Redesigning a nanobody against an excisionase family protein

The target is an excisionase family DNA binding protein from Nocardiaceae.

Target sequence: MSVTLKEIRESDSPTIPVQTGADLACVDVRTFRKGIEDGTIPAIRIGKRVLVLREPFLALLGVTND

Starting nanobody, numbered sequentially along the chain: EVQLQASGGGLVQAGGSLRLSCAASRSLFRFYRFGWYRQAPGKQRELVASILRSGFALYPDSVKGRFAISRDNAENTVYLQMNSLKPEDTAVYYCNTRSYDGGSFWGQGTQVTVSS

Structure prediction before any mutation:
């Protein structure tokens, strides 16, 4: 399953799944989760789920207009 | 078309250092992520570093603290500084990029050999 950065920028969701964030960063999910655990990747916990904060993560990707 | 060229490999003694370069033939503006991968004979290709357009980098535990990825957008080049090299780091190293629209492009590999 391949999601594009364009699709995520166009989303109206405040969060994205952890697997989606890992796919965008092109790292395995284990490595990505460690970035969440150490606080370098912006995420929140809702119950048992961890979700990536979409706008702060887009900033981390270096995504701006254009 | 984008072309990636990895270079800088060679033979080095354990404990030594090498710096790999990956030059892109076109502007890096459309490419929000670069990665370095390696593949040893008989093993699966594995990620060793990923850097995002912001400069944020991610590393698996096997190389964290020893390898550093960086990018120079003005020179359209990505680097991998490898320190404290071990024989287990022997592999062909590849660079890869990902574009905004989902395109994925690979460079030619460069051989790194670490002798004990």
């Amino acid at each position: 399953m391949s999601v594009t950065l364009k699709e995520i920028r166009e989303s109206d969701s405040p969060t994205i799944p952890v697997q989606t964030g890992a796919d965008l960063a092109c790292v395995d999910v284990r490595t990505f989760r460690k970035g969440i655990e150490d606080g370098t990747i912006p995420a929140i916990r809702i119950g048992k789920r961890v979700l990536v904060l979409r706008e702060p993560f887009l900033a981390l990707l270096g995504v701006t207009n254009d | 078309e984008v072309q990636l060229q990895a270079s800088g490999g060679g033979l080095v003694q354990a404990g030594g250092s090498l710096r790999l370069s990956c030059a892109a033939s076109r502007s890096l503006f459309r490419f929000y992520r670069f990665g370095w991968y390696r593949q040893a004979p008989g093993k699966q290709r594995e990620l060793v570093a990923s850097i995002l357009r912001s400069g944020f980098a991610l590393y698996p535990d096997s190389v964290k603290g020893r390898f550093a990825i960086s990018r120079d957008n003005a020179e359209n080049t990505v680097y991998l500084q490898m320190n404290s090299l071990k024989p287990e780091d022997t592999a062909v190293y590849y660079c890869n990029t990902r574009s905004y629209d989902g395109g994925s492009f690979w460079g030619q590999g460069t051989q790194v050999t670490v002798s004990s």

All structures here, and all verdicts on whether binding rises, falls or holds, are computed rather than measured.

Problem: Is changing the binder's Leu52 to Arg and Tyr100 to Gln predicted to damage the interface?

Solution: Yes, binding likely suffers badly, so the starting design remains the incumbent, the best so far. Leu52, in CDR2, rests against the target's Ala25, Leu60 and Leu61, while Tyr100, in CDR3, meets its Leu5, Lys6 and Arg9. The variant has no reliable pose. A charge among greasy residues is a plausible culprit, but the two changes cannot be separated.

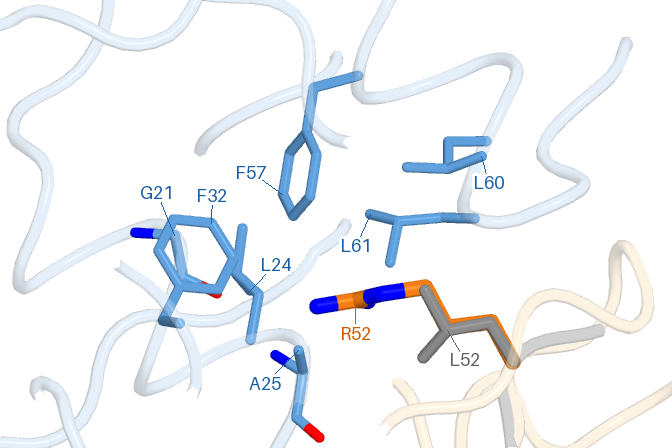
Leu52 to Arg, overlaid on the incumbent's pose near target Ala25, Leu60 and Leu61, with the old side chain gray, the new one orange and target residues blue. Dashes in these pictures mark polar contacts in a single prediction; the text goes by what most predictions agree on, which may be fewer bonds.

Problem: True or false: Arg33 to Tyr would boost predicted affinity.

Solution: False; predicted affinity drops sharply. Arg33, in CDR1, hydrogen bonds to the target's backbone at Ala25 and Cys26. With Tyr, no convincing complex emerges, perhaps because a rigid ring fits poorly where a flexible chain lay.

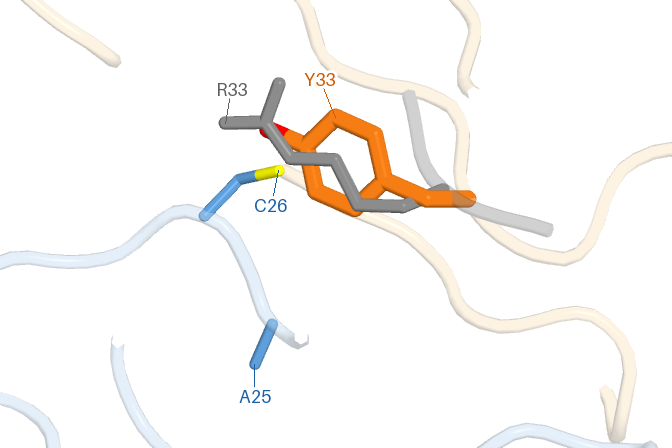
Arg33 to Tyr, with target Ala25 and Cys26.

Problem: Would the Tyr100 to Glu variant be expected to bind better or worse than the incumbent?

Solution: Better, by prediction, and it becomes the incumbent. Tyr100 hydrogen bonds to the target's Arg9; Glu makes a salt bridge there instead. It also keeps the backbone hydrogen bond with target Lys6 and adds one with Leu5. An acid probably suits this positively charged stretch.

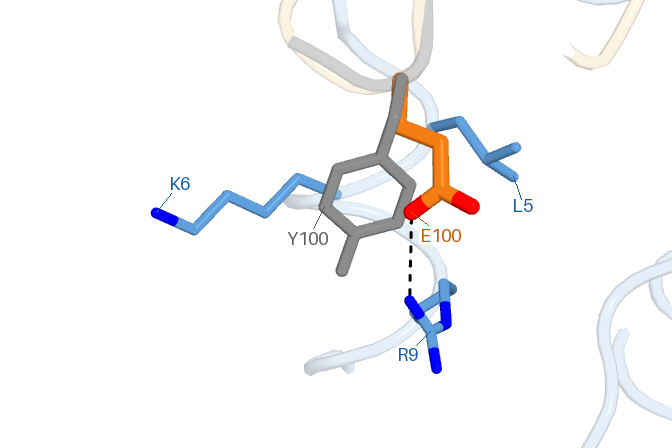
Tyr100 to Glu, with target Leu5, Lys6 and Arg9.

Problem: Is Ser54 to Ala likely to harm the interface?

Solution: Yes, predicted binding falls steeply. Ser54, in CDR2, hydrogen bonds through its hydroxyl to the backbone of target Leu60. Ala still touches that leucine and bonds to it backbone to backbone, but this apparently cannot replace the hydroxyl.

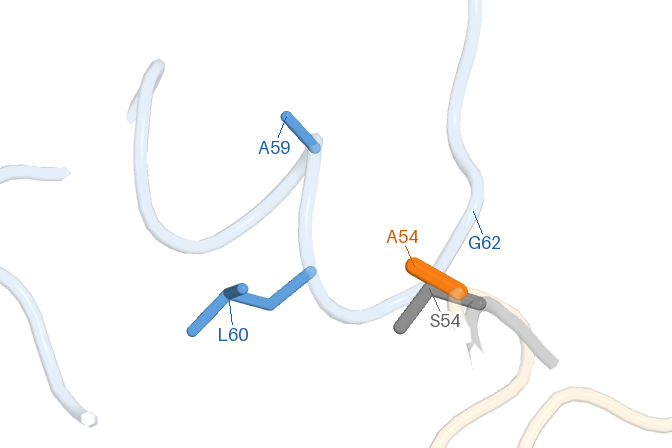
Ser54 to Ala, with target Ala59, Leu60 and Gly62.

Problem: True or false: Gly102 to Ser would raise computed affinity.

Solution: False; computed affinity goes down. Either residue at this CDR3 position only grazes the target's Thr4, so contacts do not explain the loss. The loop may need glycine's flexibility.

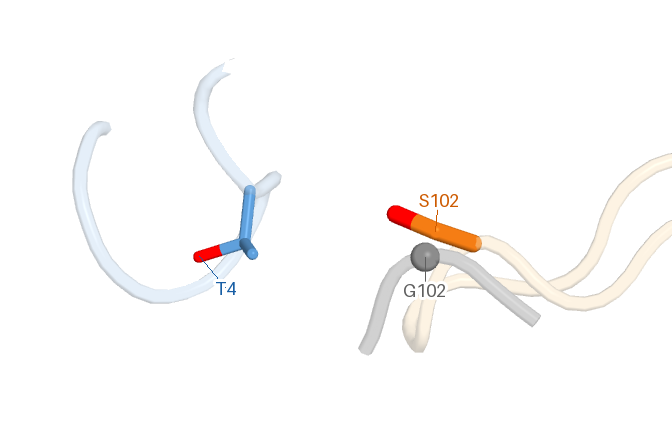
Gly102 to Ser, with target Thr4.

Problem: Would Arg53 to Pro make predicted binding better or worse?

Solution: Far worse, in the prediction. Arg53, in CDR2, lies against the target's Gly62 and hydrogen bonds to its backbone. The Pro variant finds no dependable pose. Proline restricts the backbone and lacks an amide hydrogen, which may disrupt the loop carrying the binder's Leu52 and Ser54.

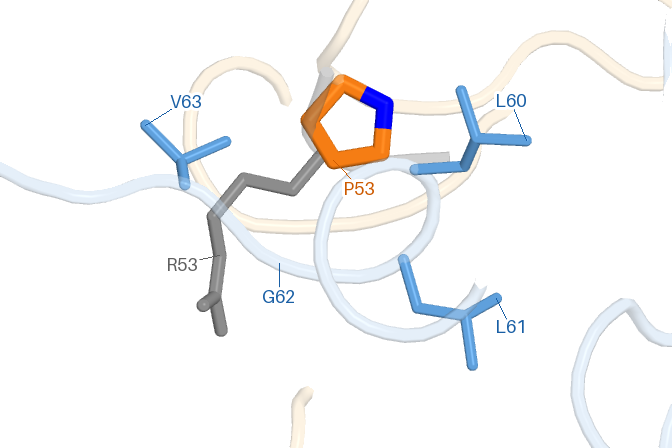
Arg53 to Pro, with target Leu60, Leu61 and Gly62.

Problem: Are Arg33 to Gln and Phe56 to Thr together expected to damage the interface?

Solution: No, they likely benefit binding, and both enter the incumbent. Gln33 still touches target Cys26 but gives up arginine's hydrogen bond there. In CDR2, Phe56 leans on the target's Thr40, Ile41 and Leu60, whereas Thr merely brushes Thr40 and Leu60. Meanwhile, the binder's Arg53 and Ser54 gain hydrogen bonds to the backbone of target Leu61 and Leu60, respectively. The loop may settle better, though this variant alone cannot credit either change.

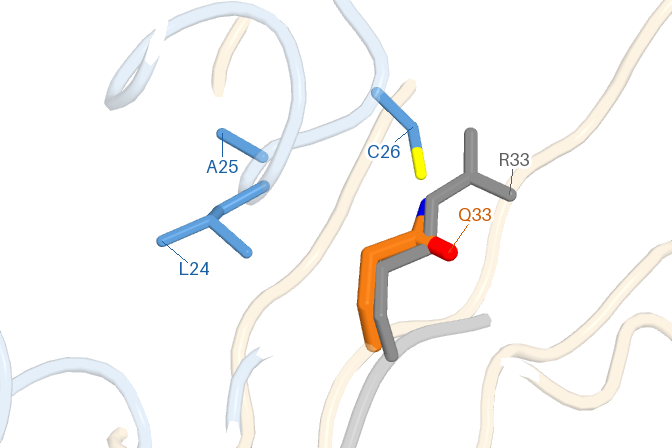
Arg33 to Gln, with target Leu24, Ala25 and Cys26.

Problem: True or false: Gly103 to Arg would improve modelled affinity.

Solution: False; modelled affinity stays about level, and the incumbent stands. Neither residue at this CDR3 position makes lasting contact with the target, so the new charge seems to have no partner.

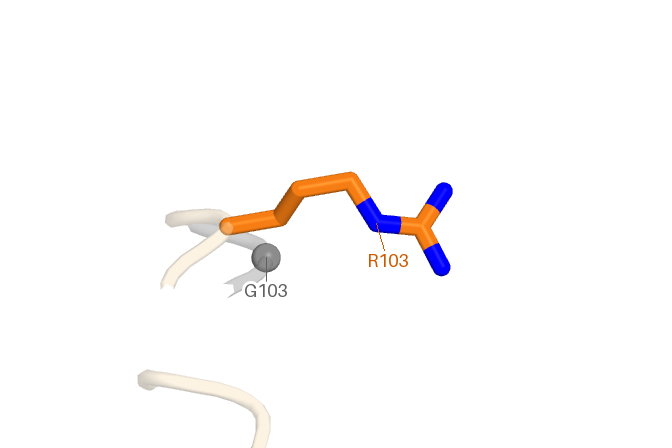
Gly103 to Arg, with no target residue close enough to show.

Problem: Would a variant with Tyr32 to Phe and Leu52 to Phe be predicted to bind better or worse?

Solution: Much worse, as modelled. Tyr32, in CDR1, touches the target's Leu5, Leu24 and Leu61 and hydrogen bonds to the Leu24 backbone; Phe retains only Leu5. Phe52 keeps leucine's partners, but the binder's Ser54 loses its backbone bond to target Leu60, and Arg53 now bonds to target Leu61 through its own backbone. A bulkier residue 52 may shift CDR2, though either change could be responsible.

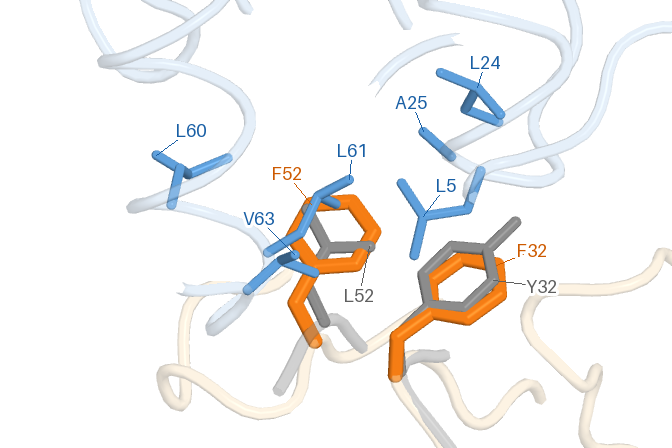
Tyr32 to Phe and Leu52 to Phe, with target Leu5, Leu24, Ala25, Leu60 and Leu61.

Problem: Does Ser50 to Asn hurt the predicted interface?

Solution: Yes, binding likely suffers. Both residues at this CDR2 position hydrogen bond to the backbone of target Ala25, and Asn also touches Val27. The contacts reveal no loss; the larger amide may simply be cramped.

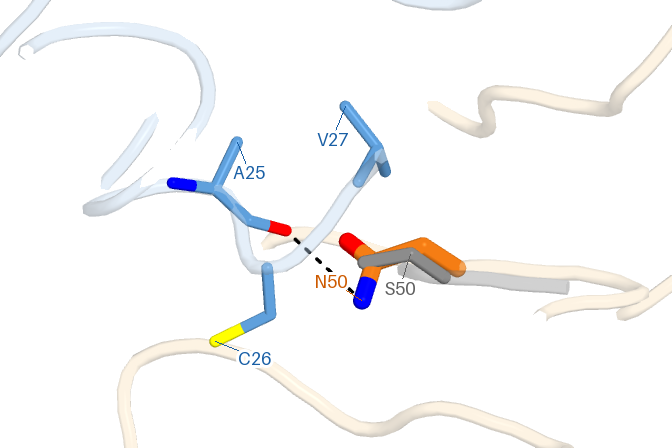
Ser50 to Asn, with target Ala25, Cys26 and Val27.

Problem: True or false: Leu52 to Gly would increase predicted affinity.

Solution: False; predicted affinity plunges, and no trustworthy pose remains. Glycine leaves no side chain to fill the space among target Ala25, Leu60 and Leu61, suggesting that leucine is a hydrophobic anchor.

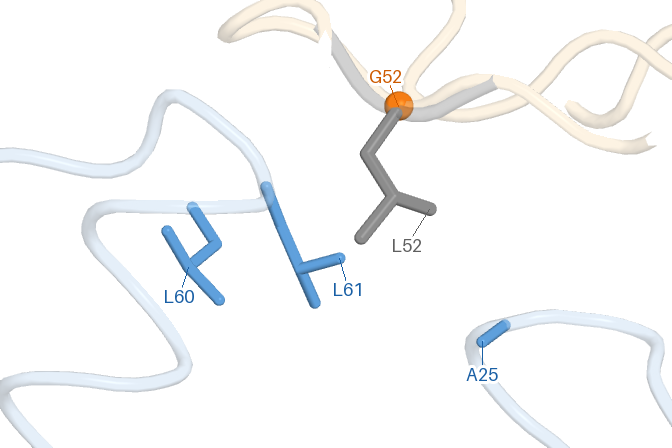
Leu52 to Gly, overlaid on the incumbent's pose near target Ala25, Leu60 and Leu61.

Problem: Would the Tyr59 to Lys variant likely bind better or worse than the incumbent?

Solution: Worse, by prediction. Tyr59, in CDR2, only skims the target's Thr31, and so does Lys, leaving no clear explanation at the interface.

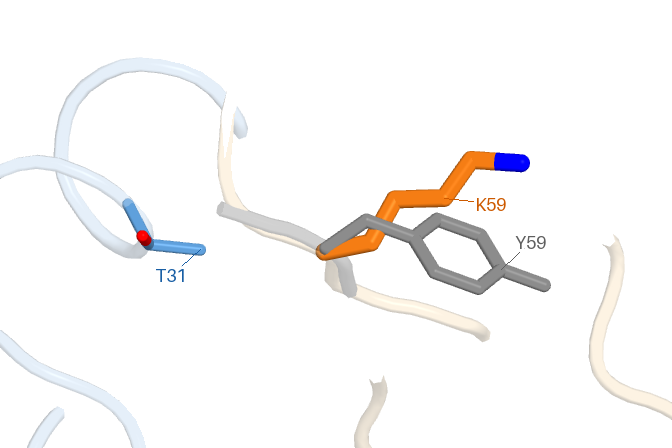
Tyr59 to Lys, with target Thr31.

Problem: Is Tyr59 to Arg expected to weaken the interface?

Solution: Yes, binding likely declines. Arg makes the same faint contact with target Thr31 as Tyr. The tyrosine may matter more for supporting the nanobody's own structure.

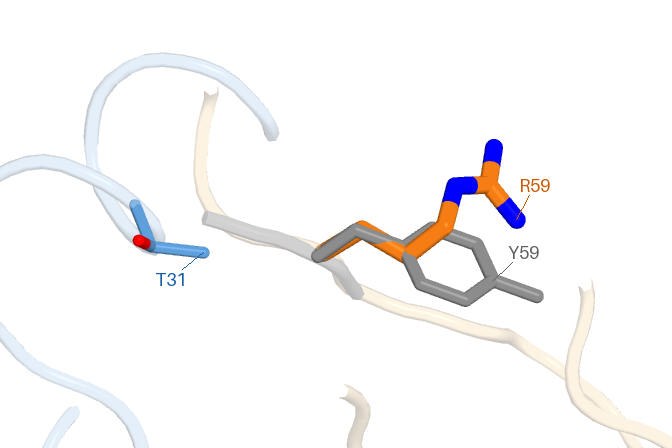
Tyr59 to Arg, with target Thr31.

Problem: True or false: returning Thr56 to Phe would boost computed affinity.

Solution: False; computed affinity falls. The ring regains its hold on target Thr40, Ile41 and Leu60, but the hydrogen bonds that binder Arg53 and Ser54 gained earlier disappear. This isolates Thr56 as helpful, probably because it leaves CDR2 room to meet the target's backbone.

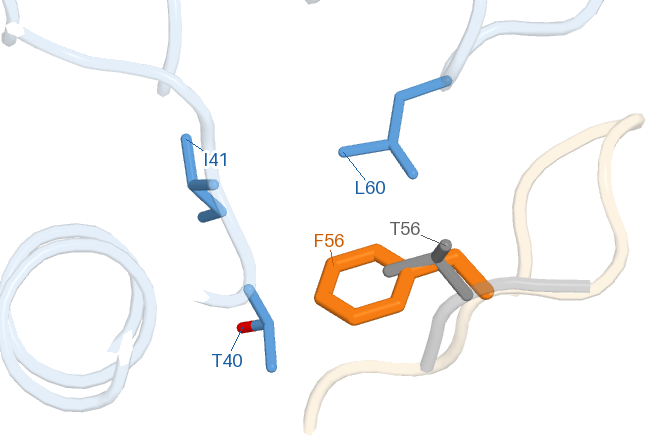
Thr56 to Phe, with target Thr40, Ile41 and Leu60.

Problem: Would Tyr32 to Pro leave predicted binding better or worse?

Solution: Better, as modelled, making this the new incumbent. Pro keeps contact with target Leu5 and Leu61 but loses Leu24, hydrogen bond included. The binder's Arg53 now rests against target Leu61 instead of bonding to its backbone. The contacts do not obviously explain the gain; a compact nonpolar ring may fit these leucines while stiffening CDR1.

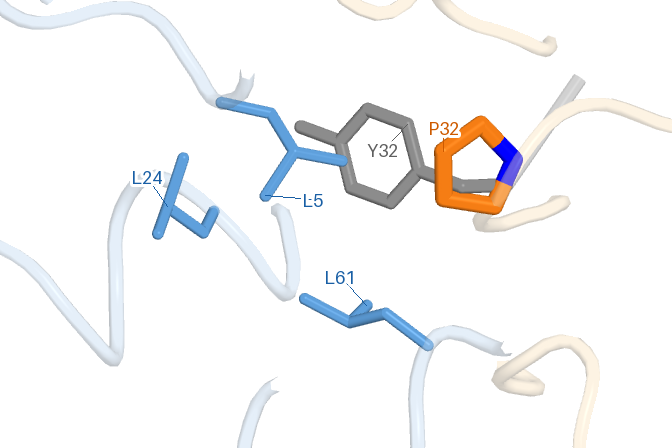
Tyr32 to Pro, with target Leu5, Leu24 and Leu61.

Problem: Is Arg53 to Leu predicted to damage the interface?

Solution: No, binding likely holds, though without a gain the incumbent keeps Arg. Leu touches target Leu61 and Gly62 just as Arg does, and adds a backbone hydrogen bond with Leu60. The positive charge appears dispensable.

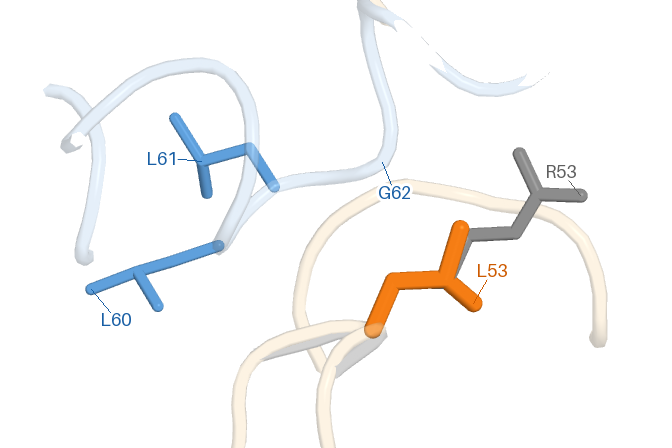
Arg53 to Leu, with target Leu60, Leu61 and Gly62.

Problem: True or false: Ser104 to Asp would raise expected affinity.

Solution: False; expected affinity is essentially unchanged, and Ser stays. Neither residue at this CDR3 position steadily touches the target, so the acid presumably has nothing to pair with.

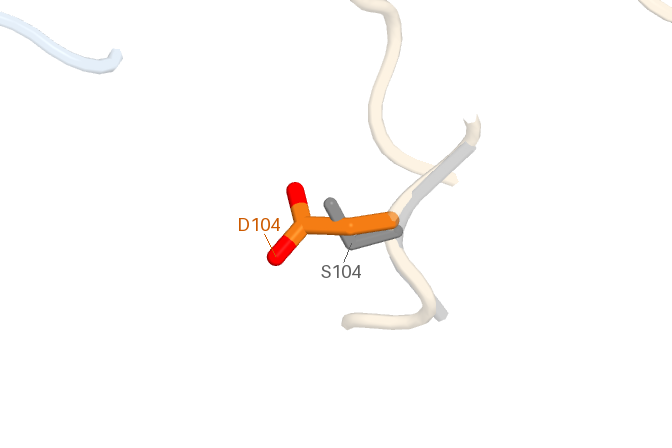
Ser104 to Asp, with no target residue close enough to show.

Problem: Would the Tyr59 to Trp variant be modelled as binding better or worse?

Solution: Worse, in the prediction. Trp, like Tyr, hardly reaches target Thr31. Contacts again give no answer, but aromatic character alone seems insufficient here.

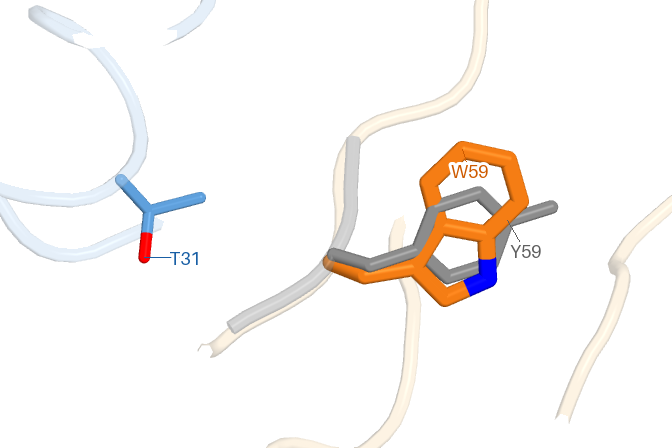
Tyr59 to Trp, with target Thr31.

Problem: Is Asp101 to Tyr likely to impair the interface?

Solution: Yes, predicted binding suffers greatly, and the variant has no credible pose. Asp101, in CDR3, only lightly touches target Thr4 and Lys6, too little to explain this. It may shape the loop or complement the positive charge nearby.

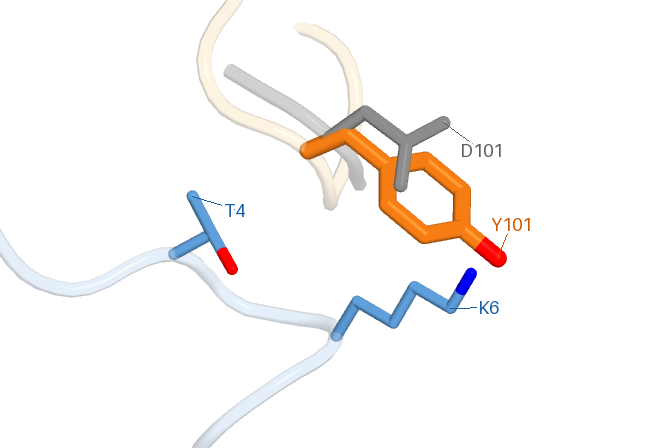
Asp101 to Tyr, overlaid on the incumbent's pose near target Thr4 and Lys6.

The best design overall carries Tyr32 to Pro, Arg33 to Gln, Phe56 to Thr and Tyr100 to Glu. It has a confidently modelled interface and is predicted to bind far better than the start.

Final sequence: EVQLQASGGGLVQAGGSLRLSCAASRSLFRFPQFGWYRQAPGKQRELVASILRSGTALYPDSVKGRFAISRDNAENTVYLQMNSLKPEDTAVYYCNTRSEDGGSFWGQGTQVTVSS

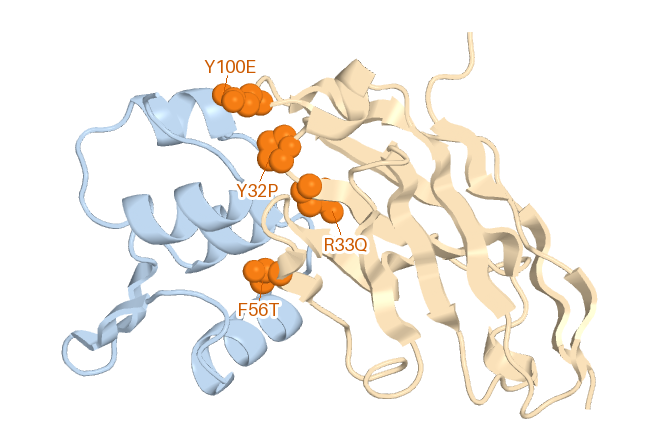
The final complex, with the target pale blue, the binder pale orange and the changed side chains as orange spheres.

The predictions favor a binder that covers the target's leucines with modestly sized nonpolar side chains: Leu52 against target Ala25, Leu60 and Leu61, and Pro32 against target Leu5 and Leu61. They favor small hydroxyl residues, Ser50 and Ser54, for bonding to the target's backbone at Ala25 and Leu60, a small Thr at binder position 56, and an acid at 100 facing target Arg9. Gln33 is accommodated beside target Cys26, and binder position 53 accepts Arg or Leu. The binder's Leu47 and Leu58 on target Val27, Asp61 paired with target Lys34, and Arg98 on target Cys26 complete the interface but were never varied.

On the binder, the predictions argue against rings at 33 and 56, proline at 53, and stripping the side chain from 52 or the hydroxyl from 54. They also favor keeping Tyr59, Asp101 and Gly102, although these scarcely touch the target, while added charges at 103 and 104 bring no benefit.